User: The site on the RelE toxin from the Parcubacteria group poses a mixed problem: greasy side chains lie among acidic and basic ones, so a binder has to bury oil and answer charge at once. I want to see how a nanobody can do that. These are the two chains, each numbered sequentially from its first residue.
Target, RelE: MTLWHIEFSEEAENDVESLDKAIRKRVFNTLERLETHFDDMVPMPLGGLWKGFFKLRVGDWRIIHKVRTIENVLMIHYIDRGDKIYKRKK
Starting nanobody: QVQLVESGGGLVQPRGSLRLSCAASGFTEHIFRESWYRQAPGKEREMVSTIYQEGPKTNYSDSVKGRFTISRDNAKNTVYLHMNSLKPEDTAVYYCNALASRSSPWGQGTQVTVSS

Computed backbone of the complex, before any changes:
């Protein structure tokens, strides 16, 4: 089984800090599942200007991530509401 | 910023035991998880064990399952790695890492040497 590990971008660190407690808990539970079960999850790739990135859904929120296969890293780029997240700079 | 300090490394005989500690100090942040990694000479750093803030749920690399136990004492802001049945292959510098809302700090490392 491949062991994956999550890293946060600087933007994602700030995003996590700005979440209210209830949303942060749900986001952390989703990230734990991503890190421990990545090989079993169905990917949700993004297109267009976001080609190469993937999303996870947490209610009205989205987690944008990218896979660094050589390092076995899941880089979390952004965590934001679904109506805002595609306006972030790549 | 959270600062991490490892302790508890040393020289131990095969099949022996050690307990590593990772004490956190500094700013309170929202911690996603704490992990132990290790790096042997000439090898890449590898994940050993992780403990998640929610739960607590734990994860282990296959090479240490059944021998190592990770735990957290929230009152002391300290994460432990209880290492049993140690083997020469466990010889490495052990690092703790936290993934938190404002930082992803690493400790300085603590040397574990398992000699015959």
């Amino acid at each position: 089984m491949t062991l994956w590990h999550i890293e946060f971008s600087e933007e994602a660190e700030n995003d996590v800090e700005s979440l209210d407690k209830a949303i942060r808990k749900r986001v952390f539970n989703t990230l734990e599942r991503l890190e421990t079960h990545f090989d079993d999850m169905v990917p949700m790739p993004l297109g267009g200007l976001w080609k190469g990135f993937f999303k996870l859904r947490v209610g009205d929120w989205r987690i944008i991530h990218k896979v660094r296969t050589i390092e076995n890293v899941l880089m979390i780029h952004y965590i934001d509401r679904g109506d805002k997240i595609y306006k972030r700079k790549k | 910023q959270v600062q991490l300090v490892e302790s508890g490394g040393g020289l131990v005989q095969p099949r022996g035991s050690l307990r590593l500690s990772c004490a956190a100090s500094g700013f309170t942040e929202h911690i996603f998880r704490e992990s132990w990694y290790r790096q042997a000479p000439g090898k890449e750093r590898e994940m050993v064990s992780t403990i998640y803030q929610e739960g607590p749920k734990t994860n282990y690399s296959d090479s240490v399952k059944g021998r190592f136990t990770i735990s957290r004492d929230n009152a002391k802001n300290t994460v432990y790695l209880h290492m049993n049945s140690l083997k020469p292959e466990d010889t490495a510098v052990y690092y703790c890492n936290a993934l938190a809302s404002r930082s992803s700090p690493w400790g300085q490392g603590t040397q574990v040497t398992v000699s015959s």
What does the starting design offer this surface?

Model: Its first loop places Phe32 among the target's Ile6, Phe8, Phe28, Leu31 and Glu32. Next to it, Arg33 forms a salt bridge with the target's Glu35 and hydrogen-bonds to the backbone of Ile6. In the second loop, Tyr52 and Lys57 face the target's Glu32 and Glu35 region, and in the third, Leu99 meets Ile6 and Phe8 while Arg102 pairs with Glu17. All of this, structures and outcomes alike, is computed by models, and no experiment has checked it. The starting design is the first reference.

User: Take the mutant with isoleucine in place of Glu54 and leucine in place of Asn59, both in the second loop. How does it fare?

Model: It is predicted to bind about as well as the reference, which stays. Glu54 lies against the target's Lys25; Ile54 keeps that contact and adds Phe28 and Asn29. Leu59 settles on Thr36, where Asn59 only grazes Leu3 and Thr36. Perhaps the added greasy contact merely offsets the loss of an acid near Lys25.

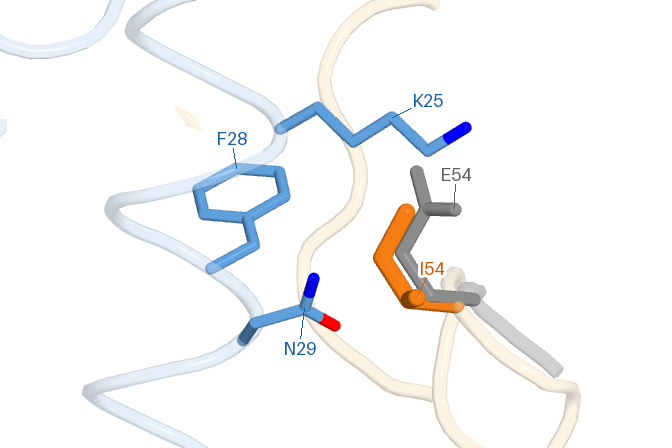
Isoleucine (orange) in place of Glu54 (gray), with the target's Lys25, Phe28 and Asn29 in blue. Throughout, dashed lines are the polar contacts of just the one model drawn; the text counts only contacts that most of the models share.

User: What about glutamine in place of Phe32, together with isoleucine in place of Asn59?

Model: A large predicted loss, so the reference is unchanged. Phe32 sits in the greasy cluster, and the model finds no binding arrangement it trusts for the mutant, which leaves no new contacts to read. A polar amide probably suits that cluster poorly, though the pair doesn't separate the two effects.

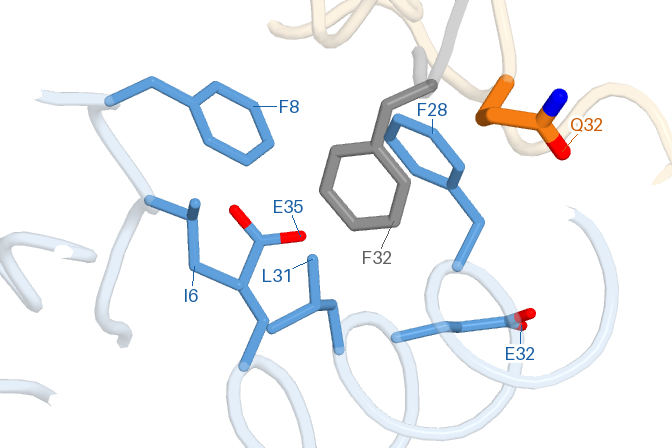
Glutamine in place of Phe32, with the target's Ile6, Phe8, Phe28, Leu31, Glu32 and Glu35.

User: And tyrosine in place of Phe32, as the only substitution?

Model: This mutant is expected to be a far weaker binder, and the reference stands. Here the loss belongs to position 32 alone. Tyrosine keeps the aromatic ring but adds a hydroxyl, which is likely unwelcome among the target's Ile6, Phe8, Phe28 and Leu31. Again the model settles on no reliable pose.

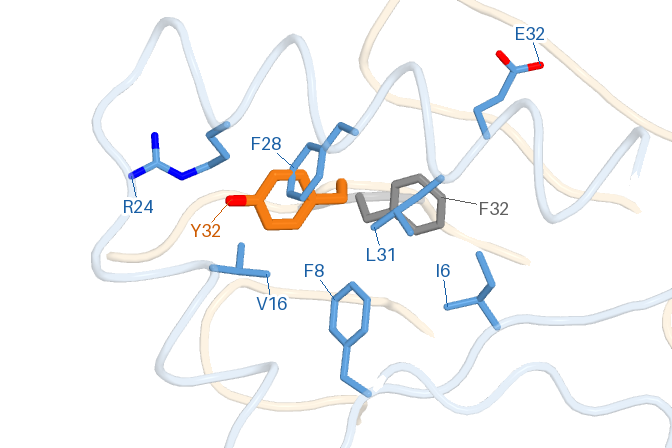
Tyrosine in place of Phe32, laid onto the earlier design's pose, with the target's Ile6, Phe8, Val16, Arg24, Phe28, Leu31 and Glu32.

User: Next, lysine in place of Arg33 and aspartate in place of Tyr52.

Model: By the model, this one is much less likely to bind; the reference remains. Arg33 pairs with the target's Glu35, and Tyr52 packs on Glu32, Glu35 and Thr36 and hydrogen-bonds to Glu35. Lysine keeps the positive charge, but Asp52 puts a negative one beside two acids, a plausible source of repulsion. No trustworthy pose shows how the two share the loss.

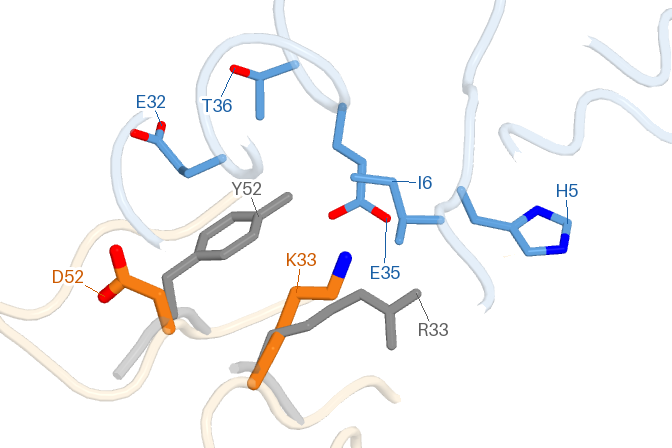
Lysine in place of Arg33 and aspartate in place of Tyr52, laid onto the earlier design's pose, with the target's His5, Ile6, Glu32, Glu35 and Thr36.

User: Suppose position 32 stays greasy: isoleucine in place of Phe32, with leucine in place of Asn59.

Model: The mutant is predicted to bind far more weakly, and the reference is kept. Isoleucine is hydrophobic but has no flat ring to lay against the target's Phe8 and Phe28, which may be what is missed. Leu59 comes along too, and without a dependable pose its share stays open.

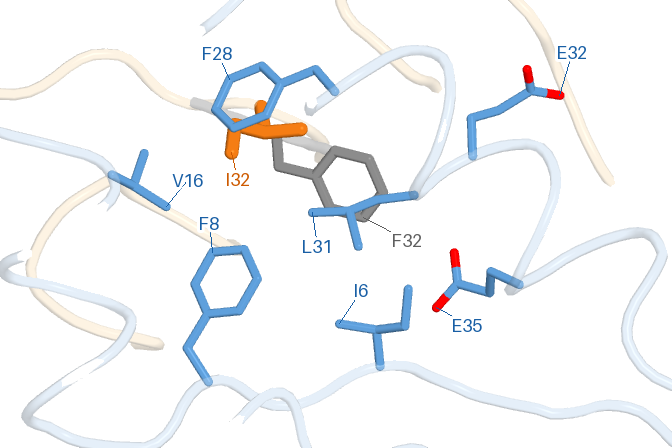
Isoleucine in place of Phe32, laid onto the earlier design's pose, with the target's Ile6, Phe8, Val16, Phe28, Leu31, Glu32 and Glu35.

User: Now the second loop: glycine in place of Tyr52 and tyrosine in place of Lys57.

Model: The pair is expected to hurt binding badly, so the reference holds. Gly52 does no more than brush the target's Glu32, giving up Tyr52's packing and its hydrogen bond to Glu35. Tyr57 does find Glu32, Arg33, Thr36 and His37, but the salt bridge from Lys57 to Glu32 is gone. The new ring seemingly can't make up for what the pair removes.

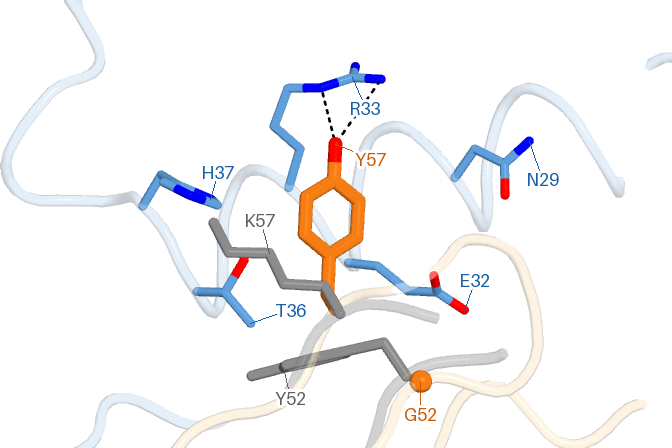
Glycine in place of Tyr52 and tyrosine in place of Lys57, with the old binder laid onto the new pose and the target's Asn29, Glu32, Arg33, Thr36 and His37.

User: Tyrosine in place of Phe32 again, this time with tryptophan in place of Glu54?

Model: Another large predicted loss, leaving the reference as it is. Tyr32 alone already fares this badly, and a large ring near the target's Lys25 doesn't rescue it. With no firm pose, Trp54 itself can't be judged.

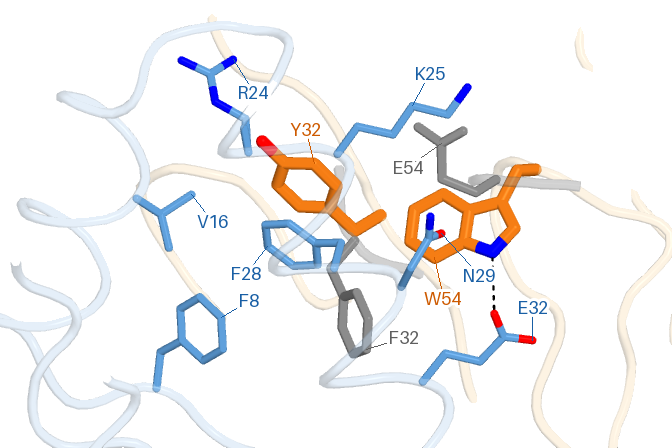
Tyrosine in place of Phe32 and tryptophan in place of Glu54, with the target's Phe8, Val16, Arg24, Lys25, Phe28, Asn29 and Glu32.

User: How about two first-loop substitutions, glutamine in place of His30 and leucine in place of Phe32?

Model: The model expects a much weaker binder, and the reference carries on. His30 packs on the target's Arg24 and Phe28 and hydrogen-bonds to Arg24; Phe32 fills the greasy cluster. Leucine, like isoleucine, lacks the ring, which may matter here, but the pose is too uncertain to divide the loss between the two positions.

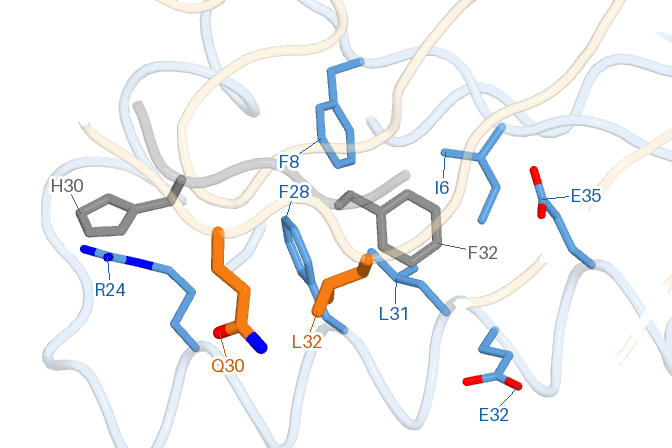
Glutamine in place of His30 and leucine in place of Phe32, with the target's Ile6, Phe8, Arg24, Phe28, Leu31, Glu32 and Glu35.

User: Leucine in place of Phe32 once more, paired with valine in place of Leu99 in the third loop?

Model: A plain predicted loss; the reference stays. This time the contacts can be read. Leu32 keeps the target's Ile6, Phe28 and Leu31 but loses Phe8 and Glu32, while Val99 merely skims His5, Ile6 and Phe8. Arg33 also loses its hydrogen bond to Ile6 and its packing on Glu35. Two smaller side chains probably fill the greasy surface less well.

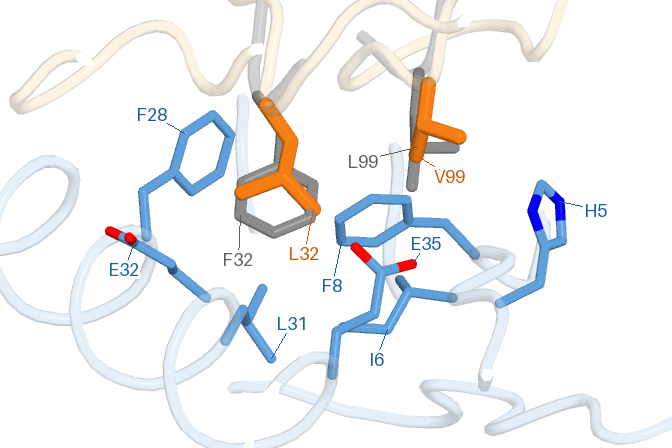
Leucine in place of Phe32 and valine in place of Leu99, with the target's His5, Ile6, Phe8, Phe28, Leu31, Glu32 and Glu35.

User: Then serine in place of Ala100, alone, in the third loop.

Model: This is a plain predicted gain, and the mutant becomes the new reference. The contacts don't explain it: Ala100 and Ser100 both lie at the fringe of the target's Phe8 and Glu13, and Leu99 even loses its contact with Glu7.

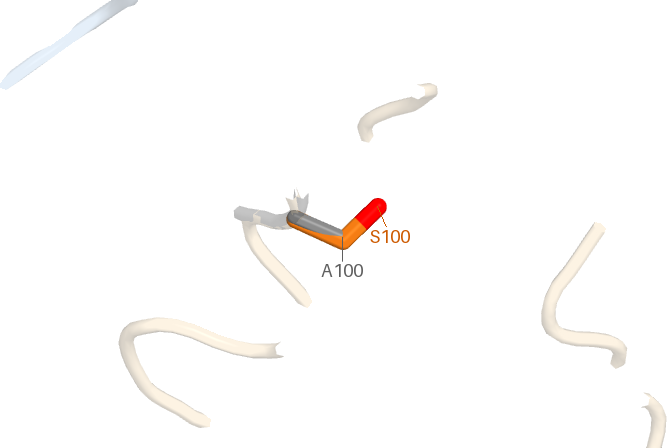
Serine in place of Ala100, with no target residue close enough to be drawn.

User: On that reference, try tyrosine in place of Arg33.

Model: It is predicted to bind far more weakly, so the Ser100 design remains the reference. Tyrosine is uncharged and cannot replace the salt bridge between Arg33 and the target's Glu35. That is a likely reason, although no reliable pose shows where Tyr33 goes.

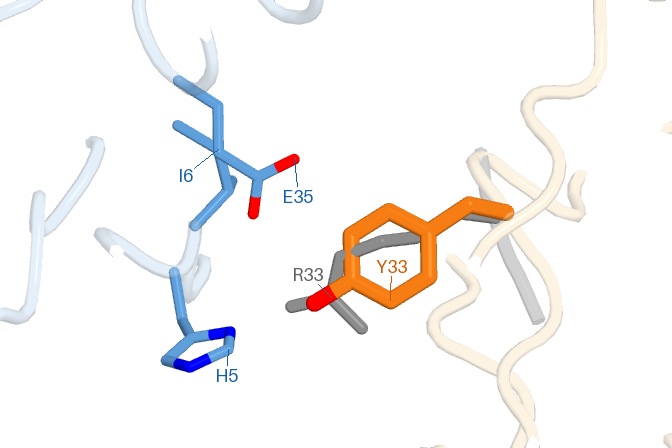
Tyrosine in place of Arg33, with the target's His5, Ile6 and Glu35.

User: What happens with glycine in place of both Ser101 and Ser103?

Model: The mutant is expected to be a plainly stronger binder, and it becomes the reference. That is surprising from the contacts, since Ser101 packs on the target's Val16 and Glu17 and hydrogen-bonds to Glu17, while Gly101 only skirts them. Position 103 stays at the edge of Glu13. Leu99 regains Glu7, and glycine's flexibility may let the loop settle better, but the two glycines are not tested apart.

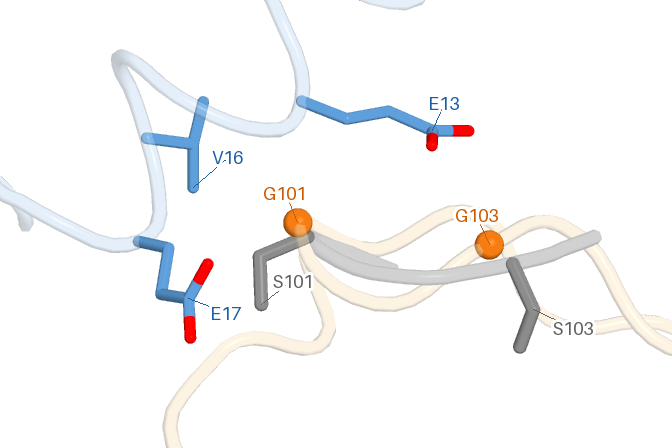
Glycine in place of Ser101 and of Ser103, with the target's Glu13, Val16 and Glu17.

User: Leucine in place of His30 and valine in place of Glu54?

Model: A plain predicted gain, and this mutant is the new reference. In the design it replaces, His30 packs on the target's Glu17 and Arg24, and Leu30 does the same. Val54 keeps Glu54's contacts with Lys25 and Asn29 and adds Phe28. More greasy surface may help, but the pair leaves the credit undivided.

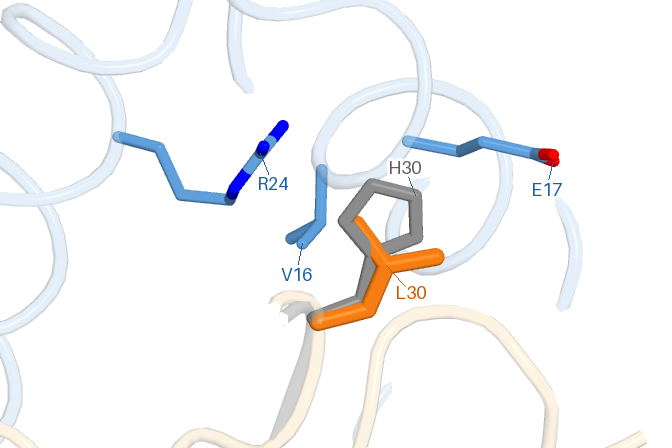
Leucine in place of His30, with the target's Val16, Glu17 and Arg24.

User: Back to the third loop, with arginine in place of Ser100 and serine in place of Gly101.

Model: By the model, this mutant is much less likely to bind, and the reference is unchanged. Ser101 packs on the target's Glu13 and Val16, and Arg102 gains Glu13 and a hydrogen bond to Asn14, yet Arg33 loses its hydrogen bond to Ile6. Arg100 itself only grazes Phe8, so its bulk and charge possibly disturb the loop for little return.

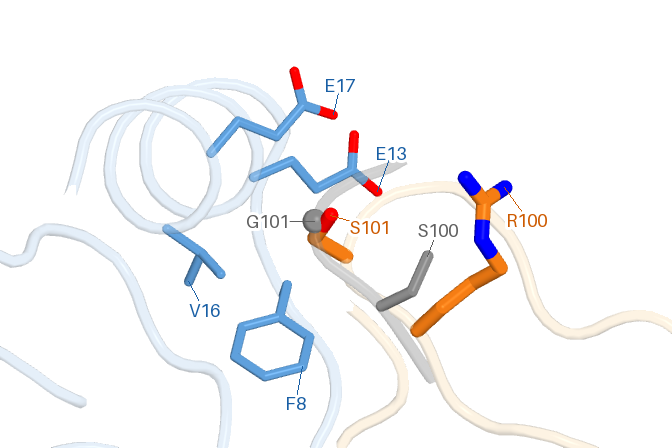
Arginine in place of Ser100 and serine in place of Gly101, with the target's Phe8, Glu13, Val16 and Glu17.

User: And glycine in place of Lys57, by itself?

Model: Binding is predicted to be about the same, and the reference stays. The salt bridge from Lys57 to the target's Glu32 disappears, but the backbone of Gly57 hydrogen-bonds to that same residue, which may compensate.

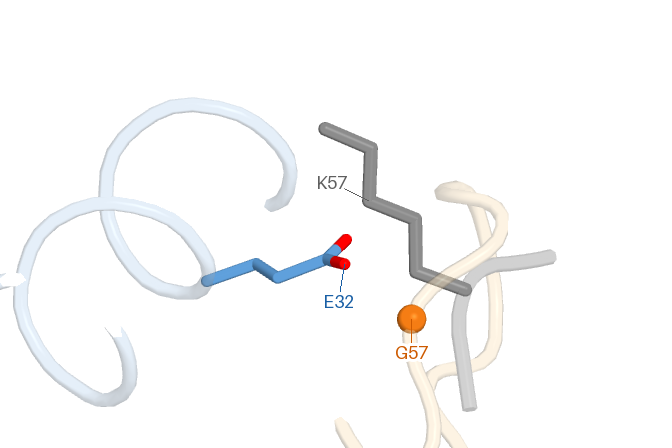
Glycine in place of Lys57, with the target's Glu32.

User: Consider phenylalanine in place of Tyr52 with alanine in place of Ser100.

Model: A plain predicted loss, so the reference is retained. Phe52 still packs on the target's Glu32, Glu35 and Thr36, but without a hydroxyl it can't keep the hydrogen bond to Glu35. That may cost binding, as may the return to Ala100, and the pair can't say which weighs more.

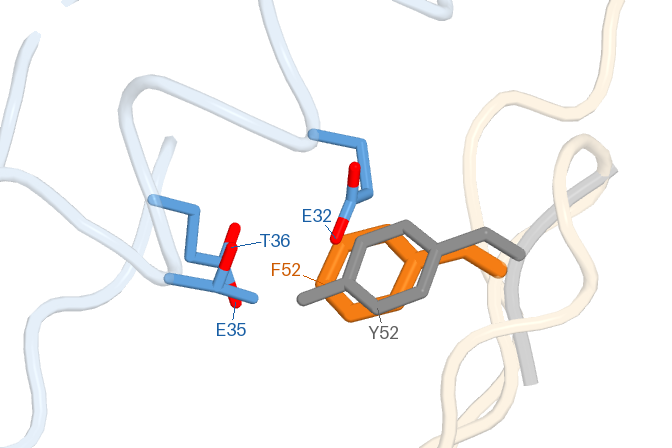
Phenylalanine in place of Tyr52, with the target's Glu32, Glu35 and Thr36.

User: The same phenylalanine in place of Tyr52, now with tyrosine in place of Ser100?

Model: This is expected to hurt binding severely, and the reference stands. Phe52 again loses the hydrogen bond to Glu35. Tyr100 still only grazes the target's Phe8 and Glu13, so its larger ring brings no visible benefit and may simply fit badly.

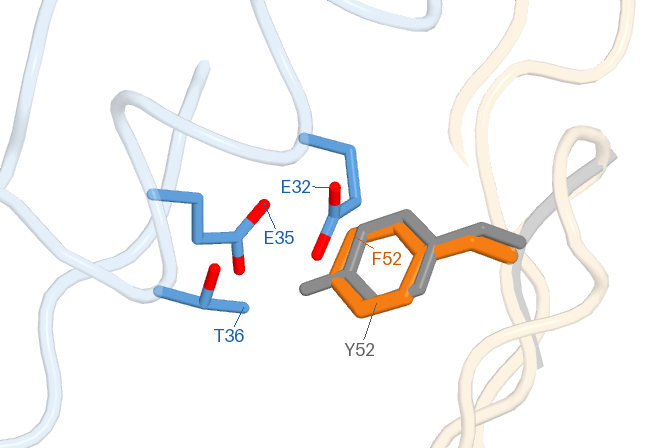
Phenylalanine in place of Tyr52, with the target's Glu32, Glu35 and Thr36.

User: Which design is best overall?

Model: The mutant that brings in Leu30 and Val54, on top of Ser100, Gly101 and Gly103. It is predicted to bind far more tightly than the starting design.
Final nanobody: QVQLVESGGGLVQPRGSLRLSCAASGFTELIFRESWYRQAPGKEREMVSTIYQVGPKTNYSDSVKGRFTISRDNAKNTVYLHMNSLKPEDTAVYYCNALSGRGSPWGQGTQVTVSS

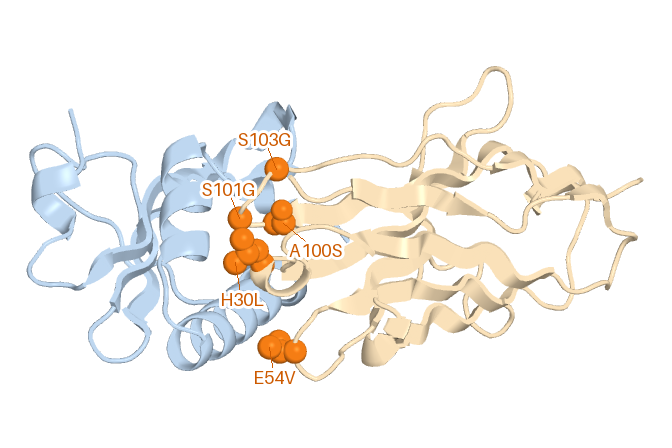
The whole final complex, target in pale blue and binder in pale orange, with the side chains that differ from the start as orange spheres.

User: So what does this target want from a binder?

Model: The predictions favor a phenylalanine at position 32, set among the target's Ile6, Phe8, Phe28 and Leu31. Tyrosine alone loses heavily there, and glutamine, isoleucine and leucine all lose in pairs. They also favor arginine at 33 to meet Glu35: tyrosine fails alone, and lysine fails beside Asp52.

Tyr52 looks valuable for packing near Glu32 and Glu35 and for its hydrogen bond, though each replacement comes with a partner. An acid there looks especially risky. Leu99 covers Ile6 and Phe8, and the smaller valine does worse in a pair. Arg102 pairs with Glu17 but is never varied, so its importance is only inferred.

Around these, small residues suit the third loop: serine at 100, with glycines at 101 and 103 favored as a pair. Bulk at 100 is best avoided. Greasy Leu30 and Val54 help together, while Lys57 seems dispensable, since glycine does about as well.